Designing a minibinder against a Pseudomonas CesT family chaperone

Target, a Tir chaperone (CesT) family protein from Pseudomonas, or possibly one domain of it: MQSRLKQILQPVFQLMKIDASGLEESPDYVMTLEGGLKVELRESPPDFLTVSCLLPISAERFDDPQTLAILLQTNLLGLDHPPILTGAIVEQRKIMVWARQPFLMLDTHGMKRLFERYVEQAQKTAGWLARPQEPTSPSGPRAGAGFPRGAKRPSPRL

Starting binder, 84 residues: GSVNLKYKDKREARRNQGYIERVADRLAEEYDDDDDEDVVVQVFYKRGGRVQINVYRVKKKDIKYKRVSIEPRDEDDDYFDYYR

Modelled complex:
């Protein structure tokens, strides 16, 4: 089995200050980062790097159309290149963040930048999914503003 | 510092992840706190149930990740088998 994946990942190992000399060559690695994020780095299809992770999500959030709609918006045309995509695996009820690039396009700078962008995006998405769902917006103010306390109070800003 | 541990096979090493992490923590605790440097922990799961734990001091500005473990995926491990 002759995979170039370990070679392709050398810039990532350098970025992380990892001495990978003890690591066996493989077409597929799982990297666990602090906080428990598990990132698969895989050669699939041949000569392509695929980076992916599965993010936990509560059943309540997975069944919430607003949550899924927001995740879909991250896939719009304004993505930086190469794009980092978010999808839902319905049968497993999990969220996947993934990217794919041919090895040919991954020089040292490109590989480092892809990995940095990927981890940042995956961690932000995981953090967002772990937050409680904010209630949907209250009705706009009407005559009688000053509704009883205990009414919805939007707390997040952004 | 570096420590090498040996288990019967890769599966047993994974079952002992808690102990491996405790060894790494104890190695990291031998370093004094420092304003400019921090301790990095790396765990490599190798063939034959061998595990290498590396712990060393690095300047804080150079650290992206303080703790990383890396393993080749097992052929029988469908951990990421979400397309089958």
């Amino acid at each position: 089995m002759q995979s170039r994946l370990k070679q392709i990942l050398q810039p990532v190992f350098q970025l992380m200050k990892i001495d990978a000399s003890g690591l066996e060559e493989s077409p597929d690695y799982v990297m666990t980062l602090e906080g428990g994020l598990k990132v698969e780095l895989r050669e699939s299809p041949p000569d392509f790097l695929t980076v992916s992770c599965l993010l936990p999500i509560s059943a309540e959030r997975f069944d919430d159309p607003q949550t899924l709609a927001i995740l879909l918006q991250t896939n719009l045309l304004g993505l930086d290149h190469p794009p980092i995509l978010t999808g839902a695996i319905v049968e497993q009820r999990k969220i996947m963040v993934w990217a794919r690039q041919p090895f040919l396009m991954l020089d040292t700078h490109g590989m480092k930048r892809l990995f940095e962008r990927y981890v940042e995006q995956a961690q932000k998405t995981a953090g967002w999914l772990a937050r409680p769902q904010e209630p949907t917006s209250p009705s706009g103010p009407r005559a009688g503003a000053g509704f009883p306390r205990g009414a919805k109070r939007p707390s997040p800003r952004l | 510092g570096s420590v090498n541990l040996k288990y019967k096979d890769k599966r047993e090493a994974r079952r002992n992840q808690g102990y491996i992490e405790r060894v790494a923590d104890r190695l990291a605790e031998e370093y004094d706190d420092d304003d400019d440097e921090d301790v990095v922990v790396q765990v490599f799961y190798k063939r034959g149930g061998r595990v290498q734990i590396n712990v060393y001091r690095v300047k804080k500005k150079d650290i992206k990740y303080k703790r990383v473990s890396i393993e080749p995926r097992d052929e029988d491990d469908d951990y990421f088998d979400y397309y089958r």

The site centers on an exposed target strand, which pairs with the binder's fourth strand through backbone hydrogen bonds at target Asp28, Val30, Thr32 and Glu34. Beside it, target Met16, Ile18, Leu23, Met31 and Leu33 form a hydrophobic patch, covered by binder Phe44, Tyr65, Val68 and Ile70. The binder's tail reaches toward target Leu54 and Met96.

All structures and binding effects described here are computed rather than measured. Each round makes its substitutions in the running best, the most favored binder up to that point.

1. Is binding to the target enhanced by Gln42→Asn together with Tyr65→Glu? Prediction: Yes, greatly, and this becomes the running best. On the binder's second strand, Asn42 keeps glutamine's hydrogen bond to the backbone of target Lys17 and adds one at Asp19. In a binder loop, Glu65 gives up tyrosine's contacts with target Phe115 and Val119 but hydrogen bonds to the backbone of target Glu34, despite their like charges. The new bonds may explain the gain, though neither substitution can be credited alone.

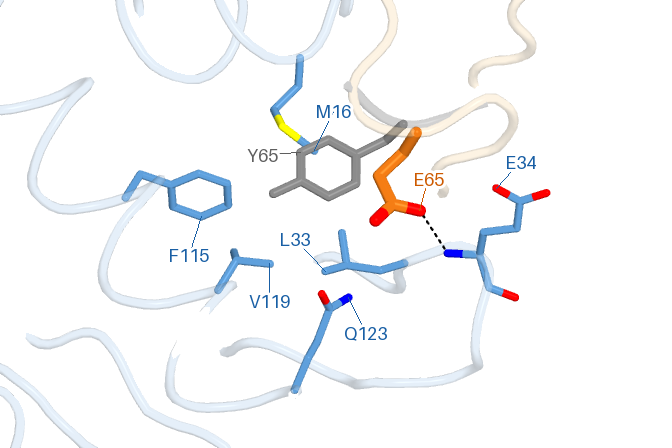
Tyr65→Glu near target Met16, Leu33, Glu34, Phe115 and Val119, with the old side chain gray, the new one orange and target residues blue. Only one of the repeated predictions is pictured each time, with dashes for its possible hydrogen bonds; some don't hold up in repeat predictions, and the text doesn't count them.

2. Is the Asp78→Leu variant expected to keep, gain or lose binding? Prediction: Likely to keep it, and the running best stands. In the binder's tail, aspartate only grazes target Gln92, and leucine finds no lasting partner. Added hydrophobicity presumably offers little without a surface to bury it against.

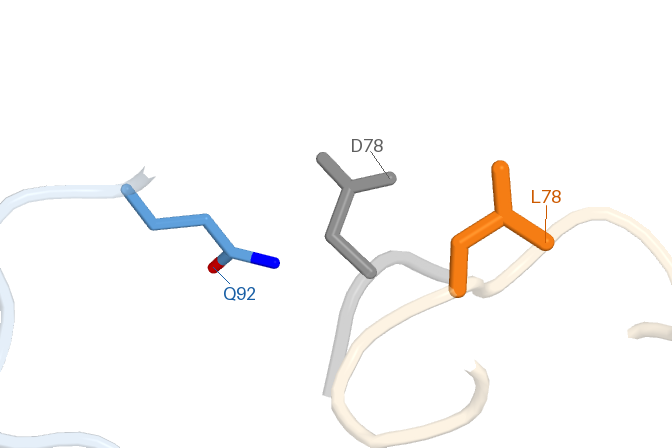
Asp78→Leu, shown with target Gln92.

3. Pick the right word for binding after Glu65→Met: stronger or weaker? Prediction: Much weaker, so binder Glu65 stays. Methionine still lies against target Met16 and Leu33, but the hydrogen bond to the backbone of target Glu34 disappears, as does binder Arg67's backbone pairing with that residue. This polar anchoring seems to matter more than relieving charge repulsion.

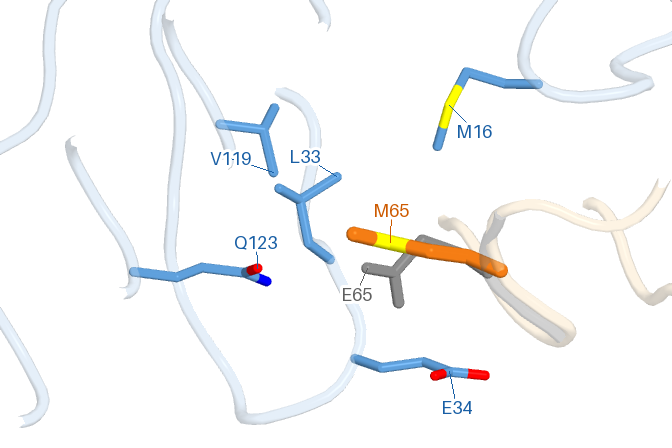
Glu65→Met near target Met16, Leu33 and Glu34.

4. Does Ser69→Val undermine what the running best already does well? Prediction: No, it builds on it, and valine is carried forward. Both residues, on the binder's fourth strand, make the same backbone pairing with target Thr32, so their contacts do not explain the gain. Valine's branched side chain favors extended backbones and may steady the strand.

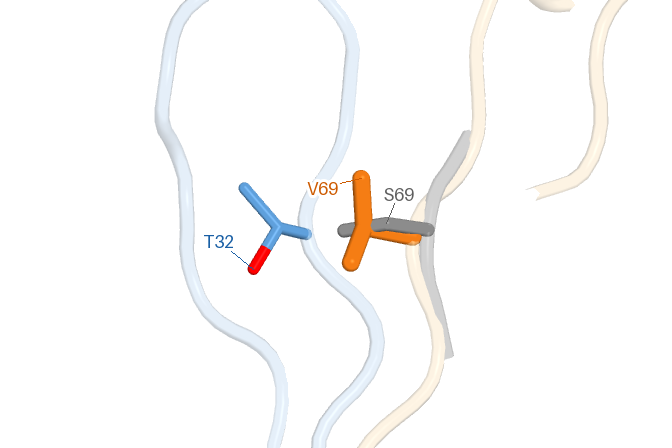
Ser69→Val beside target Thr32.

5. Is binding enhanced by Glu65→Lys? Prediction: No, it is sharply diminished, and glutamate remains. A positive charge might look like a natural partner for target Glu34, yet this variant cannot be placed reliably on the target. There are no new contacts to interpret, though the result fits a need for glutamate's hydrogen bond, which lysine's side chain cannot accept.

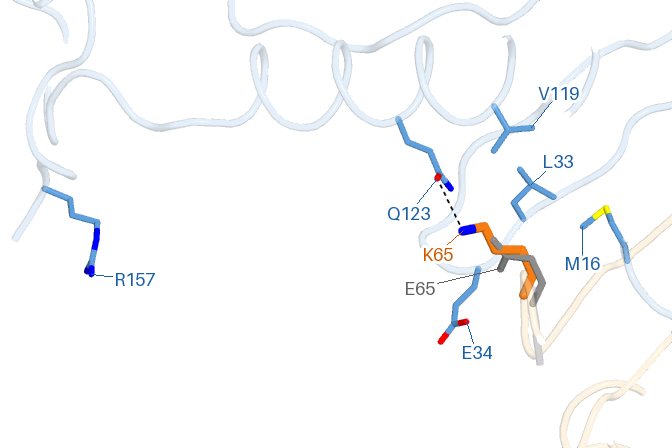
Glu65→Lys, shown with target Met16, Leu33, Glu34 and Arg157.

6. Should Ile63→Val with Val69→Ser keep, gain or lose binding? Prediction: Likely to lose binding, so neither is kept. Binder loop position 63 has no stable target contact with either residue, and position 69 still pairs with target Thr32. Undoing round 4 is a plausible cause, although a contribution from position 63 cannot be excluded.

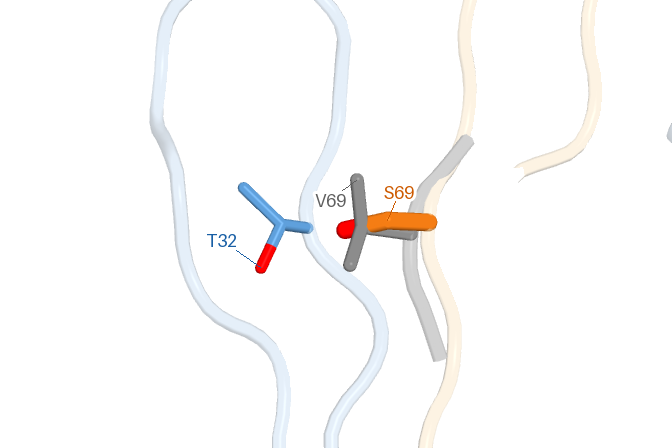
Val69→Ser beside target Thr32.

7. Which word fits binding after Phe44→Asn: stronger or weaker? Prediction: Far weaker, so phenylalanine stays. From the binder's second strand, its ring rests on target Ile18 and Leu23, whereas the small, polar asparagine merely skims that loop. The binder shifts, and its Asn42 and Tyr56 lose their hydrogen bonds to the backbone of target Asp19. Hydrophobic bulk here may hold the neighboring polar contacts in place.

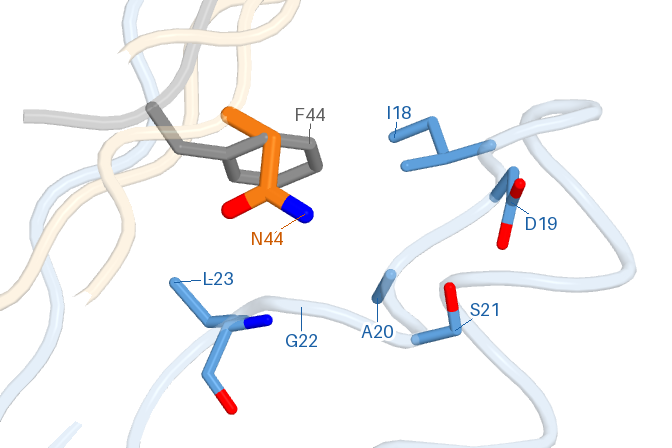
Phe44→Asn beside the target loop from Ile18 to Leu23.

8. Does Arg67→His with Glu71→Trp undermine the running best? Prediction: Yes, it does, and both are dropped. On the binder's fourth strand, position 67 has only glancing contact either way. Trp71 preserves backbone pairing with target Val30 but forfeits glutamate's salt bridge to target Lys38, and hydrogen bonds to target Asp19 vanish elsewhere. These losses may be responsible, but the two substitutions are not separated.

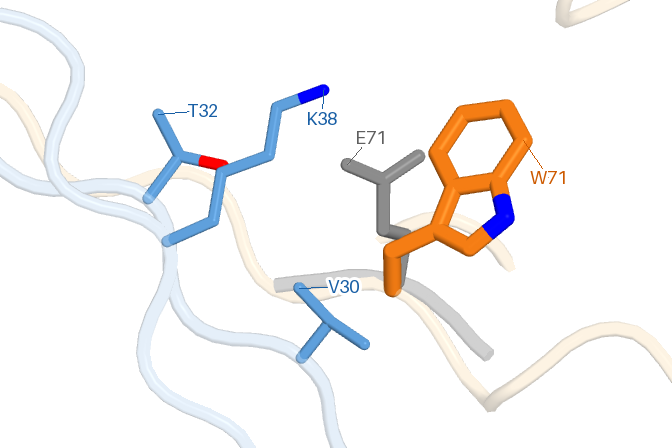
Glu71→Trp near target Val30, Thr32 and Lys38.

9. Is binding enhanced by Phe44→Leu? Prediction: No, it is essentially unaltered, and the running best keeps phenylalanine. Leucine meets target Ile18 and Leu23 more lightly than the ring does, while binder Ile70 gains contact with target Phe13. Set against asparagine's result, this suggests that nonpolar character matters here and aromaticity is optional.

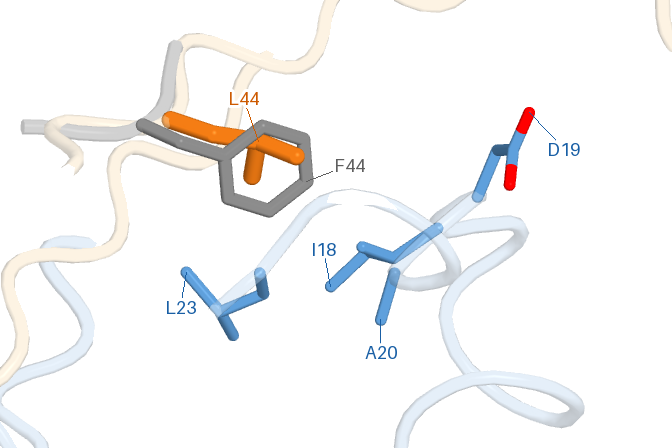
Phe44→Leu near target Ile18, Asp19, Ala20 and Leu23.

10. Would you expect Asn42→Met with Lys64→Gln to keep, gain or lose binding? Prediction: Likely to lose a great deal, so both are discarded. In the running best, Asn42 hydrogen bonds to the backbone of target Asp19, while loop residue Lys64 lies along target Leu15 and Met16 and forms a salt bridge with Glu116. Methionine lacks the amide and glutamine the charge. Either loss could matter, and the variant yields no trustworthy bound arrangement to inspect.

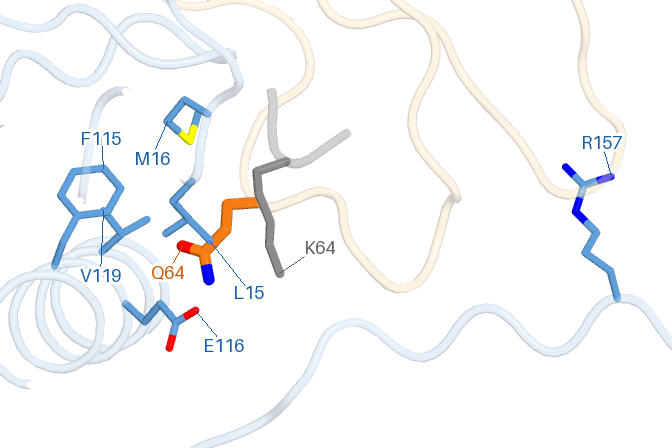
Lys64→Gln, shown with target Leu15, Met16 and Glu116.

11. Is binding stronger or weaker with Phe44→Ile and Phe80→Met? Prediction: Much weaker, and both phenylalanines stay. Binder Ile44 retains packing against target Leu23 but not Ile18, and hydrogen bonds to target Asp19 are again lost. In the tail, Met80 trades target Thr50, Ser52 and Met96 for Glu40 and Arg42. Isoleucine branches closer to the backbone than leucine and may fit position 44 poorly, though this pair cannot establish that.

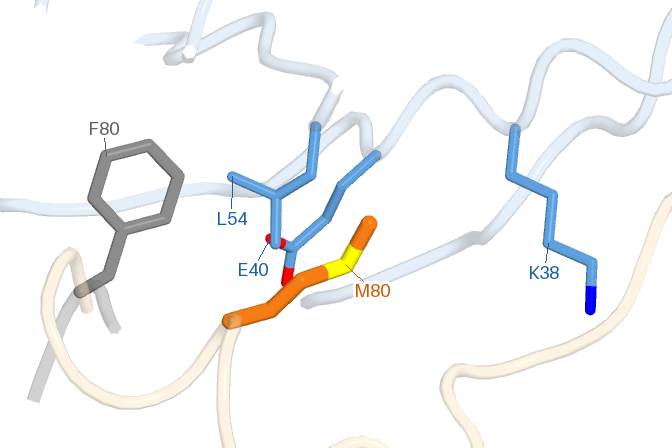
Phe80→Met near target Lys38, Glu40 and Leu54, with the old binder overlaid on the new pose.

12. Does Pro72→Ser undermine what the running best does well? Prediction: No, it builds on it, and serine joins the running best. At the end of the binder's fourth strand, proline only brushes target Asp28 and Val30. Serine hydrogen bonds to target Glu24 and nestles against Glu24 and Tyr29. Its hydroxyl suits this acidic neighbor, and its freer backbone may also help binder Arg73 regain backbone pairing with target Asp28.

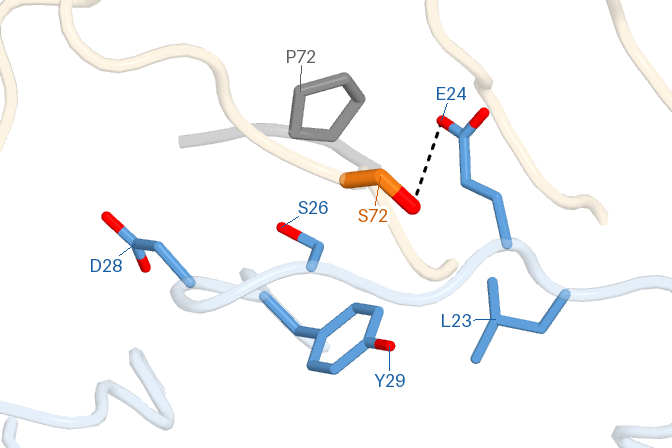
Pro72→Ser near target Glu24, Asp28 and Tyr29.

13. Is binding enhanced by Asp62→Ser? Prediction: No, it is diminished, so aspartate stays. This binder loop residue rests against target Lys17, which the shorter, neutral serine scarcely reaches. Binder Lys64 also loses its packing with target Leu15 and Met16. Aspartate's size and negative charge may help seat the loop beside the target's lysine.

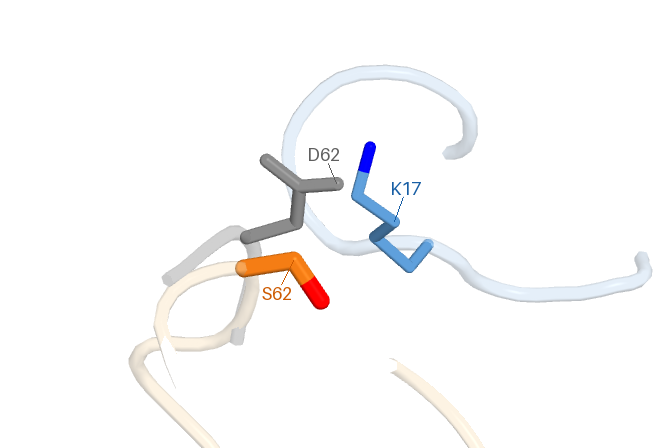
Asp62→Ser beside target Lys17.

14. Is Tyr79→Lys expected to keep, gain or lose binding? Prediction: Likely to keep it, leaving the running best unchanged. This tail position exchanges contact with target Val30 for contact with Arg42, and binder Arg73 loses its salt bridges to target Asp28 and Glu40. Neither the ring nor those bridges appears essential.

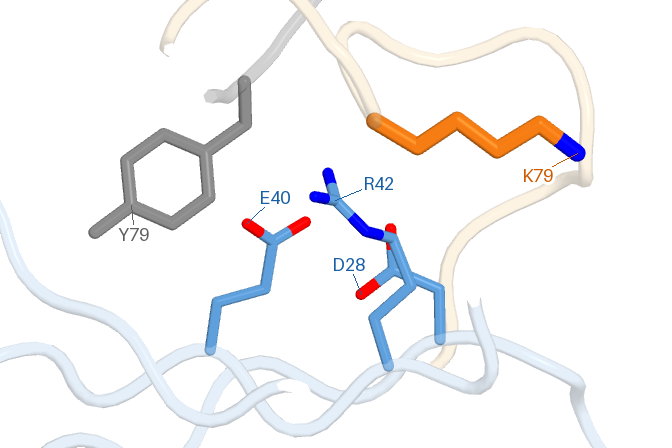
Tyr79→Lys near target Asp28, Glu40 and Arg42, with the old binder overlaid on the new pose.

15. Pick the word for binding after Phe80→Leu: stronger or weaker? Prediction: Neither; about equal, and phenylalanine is retained. Its ring lies against target Glu40, Cys53 and Leu54, while leucine makes no persistent contact. This packing by the tail apparently contributes little.

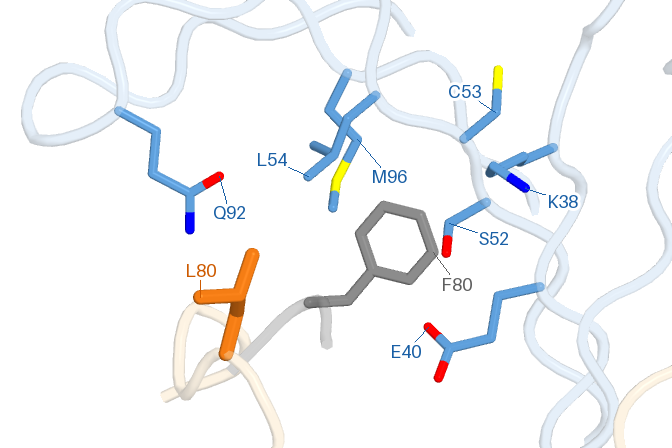
Phe80→Leu, shown with target Glu40, Cys53 and Leu54.

16. Does Arg73→His undermine the running best? Prediction: No, it keeps pace, though it is not adopted. Just past the binder's fourth strand, histidine preserves the backbone hydrogen bonds to target Ser26 and Asp28 and the packing against Asp28 and Val30. The salt bridges to target Asp28 and Glu40 go, and again seem dispensable, perhaps because water competes for these charges.

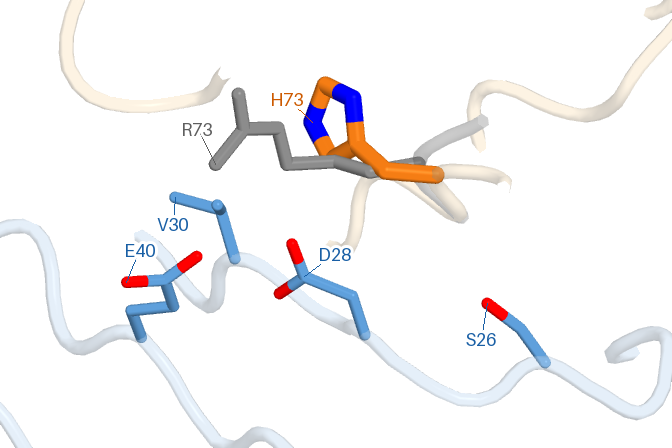
Arg73→His near target Ser26, Asp28, Val30 and Glu40.

17. Is binding enhanced by Arg67→His with Phe80→Asp? Prediction: No, it is essentially unaltered, and the running best stands. Binder His67 forms a backbone pairing with target Glu34, which arginine hardly meets, while Asp80 abandons target Glu40, Cys53 and Leu54. The effects could offset each other, but tolerance at position 80 agrees with round 15. The result also makes Glu71→Trp the likelier cause of the loss in round 8.

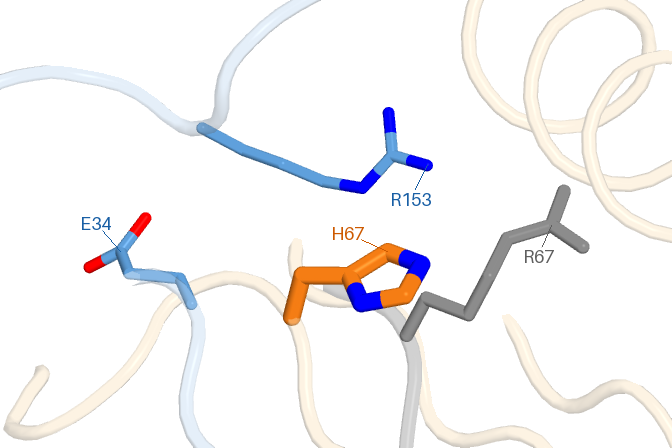
Arg67→His, shown with target Glu34 and Arg153.

The best design overall carries Gln42→Asn, Tyr65→Glu, Ser69→Val and Pro72→Ser. It is predicted to bind far better than the start, and its interface is modelled with confidence.

Final binder: GSVNLKYKDKREARRNQGYIERVADRLAEEYDDDDDEDVVVNVFYKRGGRVQINVYRVKKKDIKEKRVVIESRDEDDDYFDYYR

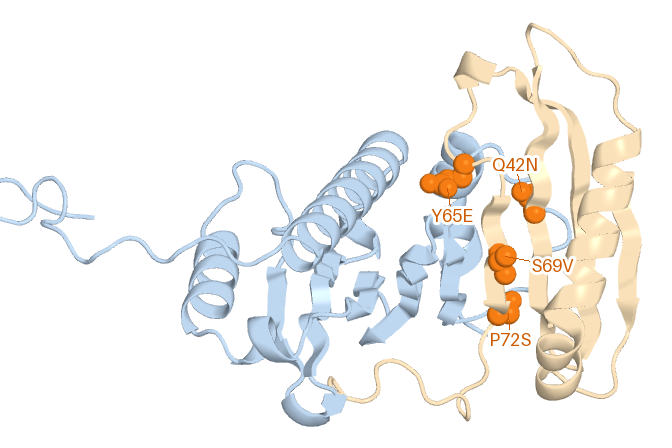
The final complex, with the target pale blue, the binder pale orange and side chains that differ from the start as orange spheres.

The predictions favor a binder that pairs with the target's exposed strand and covers the adjacent hydrophobic patch. Along the binder's pairing strand, they prefer strand-forming valine at 69 and serine at 72, whose hydroxyl can reach target Glu24. Binder Val68 and Ile70 supply nonpolar packing, though neither is varied. Position 44 does best with phenylalanine or leucine facing target Ile18 and Leu23. In the binder's loop, the preferences are glutamate at 65, bonding to the backbone of target Glu34, and aspartate at 62, beside target Lys17. Binder Asn42, Lys64 and Glu71 look worth keeping, on evidence from paired substitutions only.

The predictions argue against methionine or lysine at binder position 65, serine at 62, and asparagine or possibly isoleucine at 44. Positions 73, 78, 79 and 80 each tolerate a quite different side chain, so the priority is to preserve the strand pairing, the hydrophobic cover and the hydrogen bonds to the target's backbone on either side of it.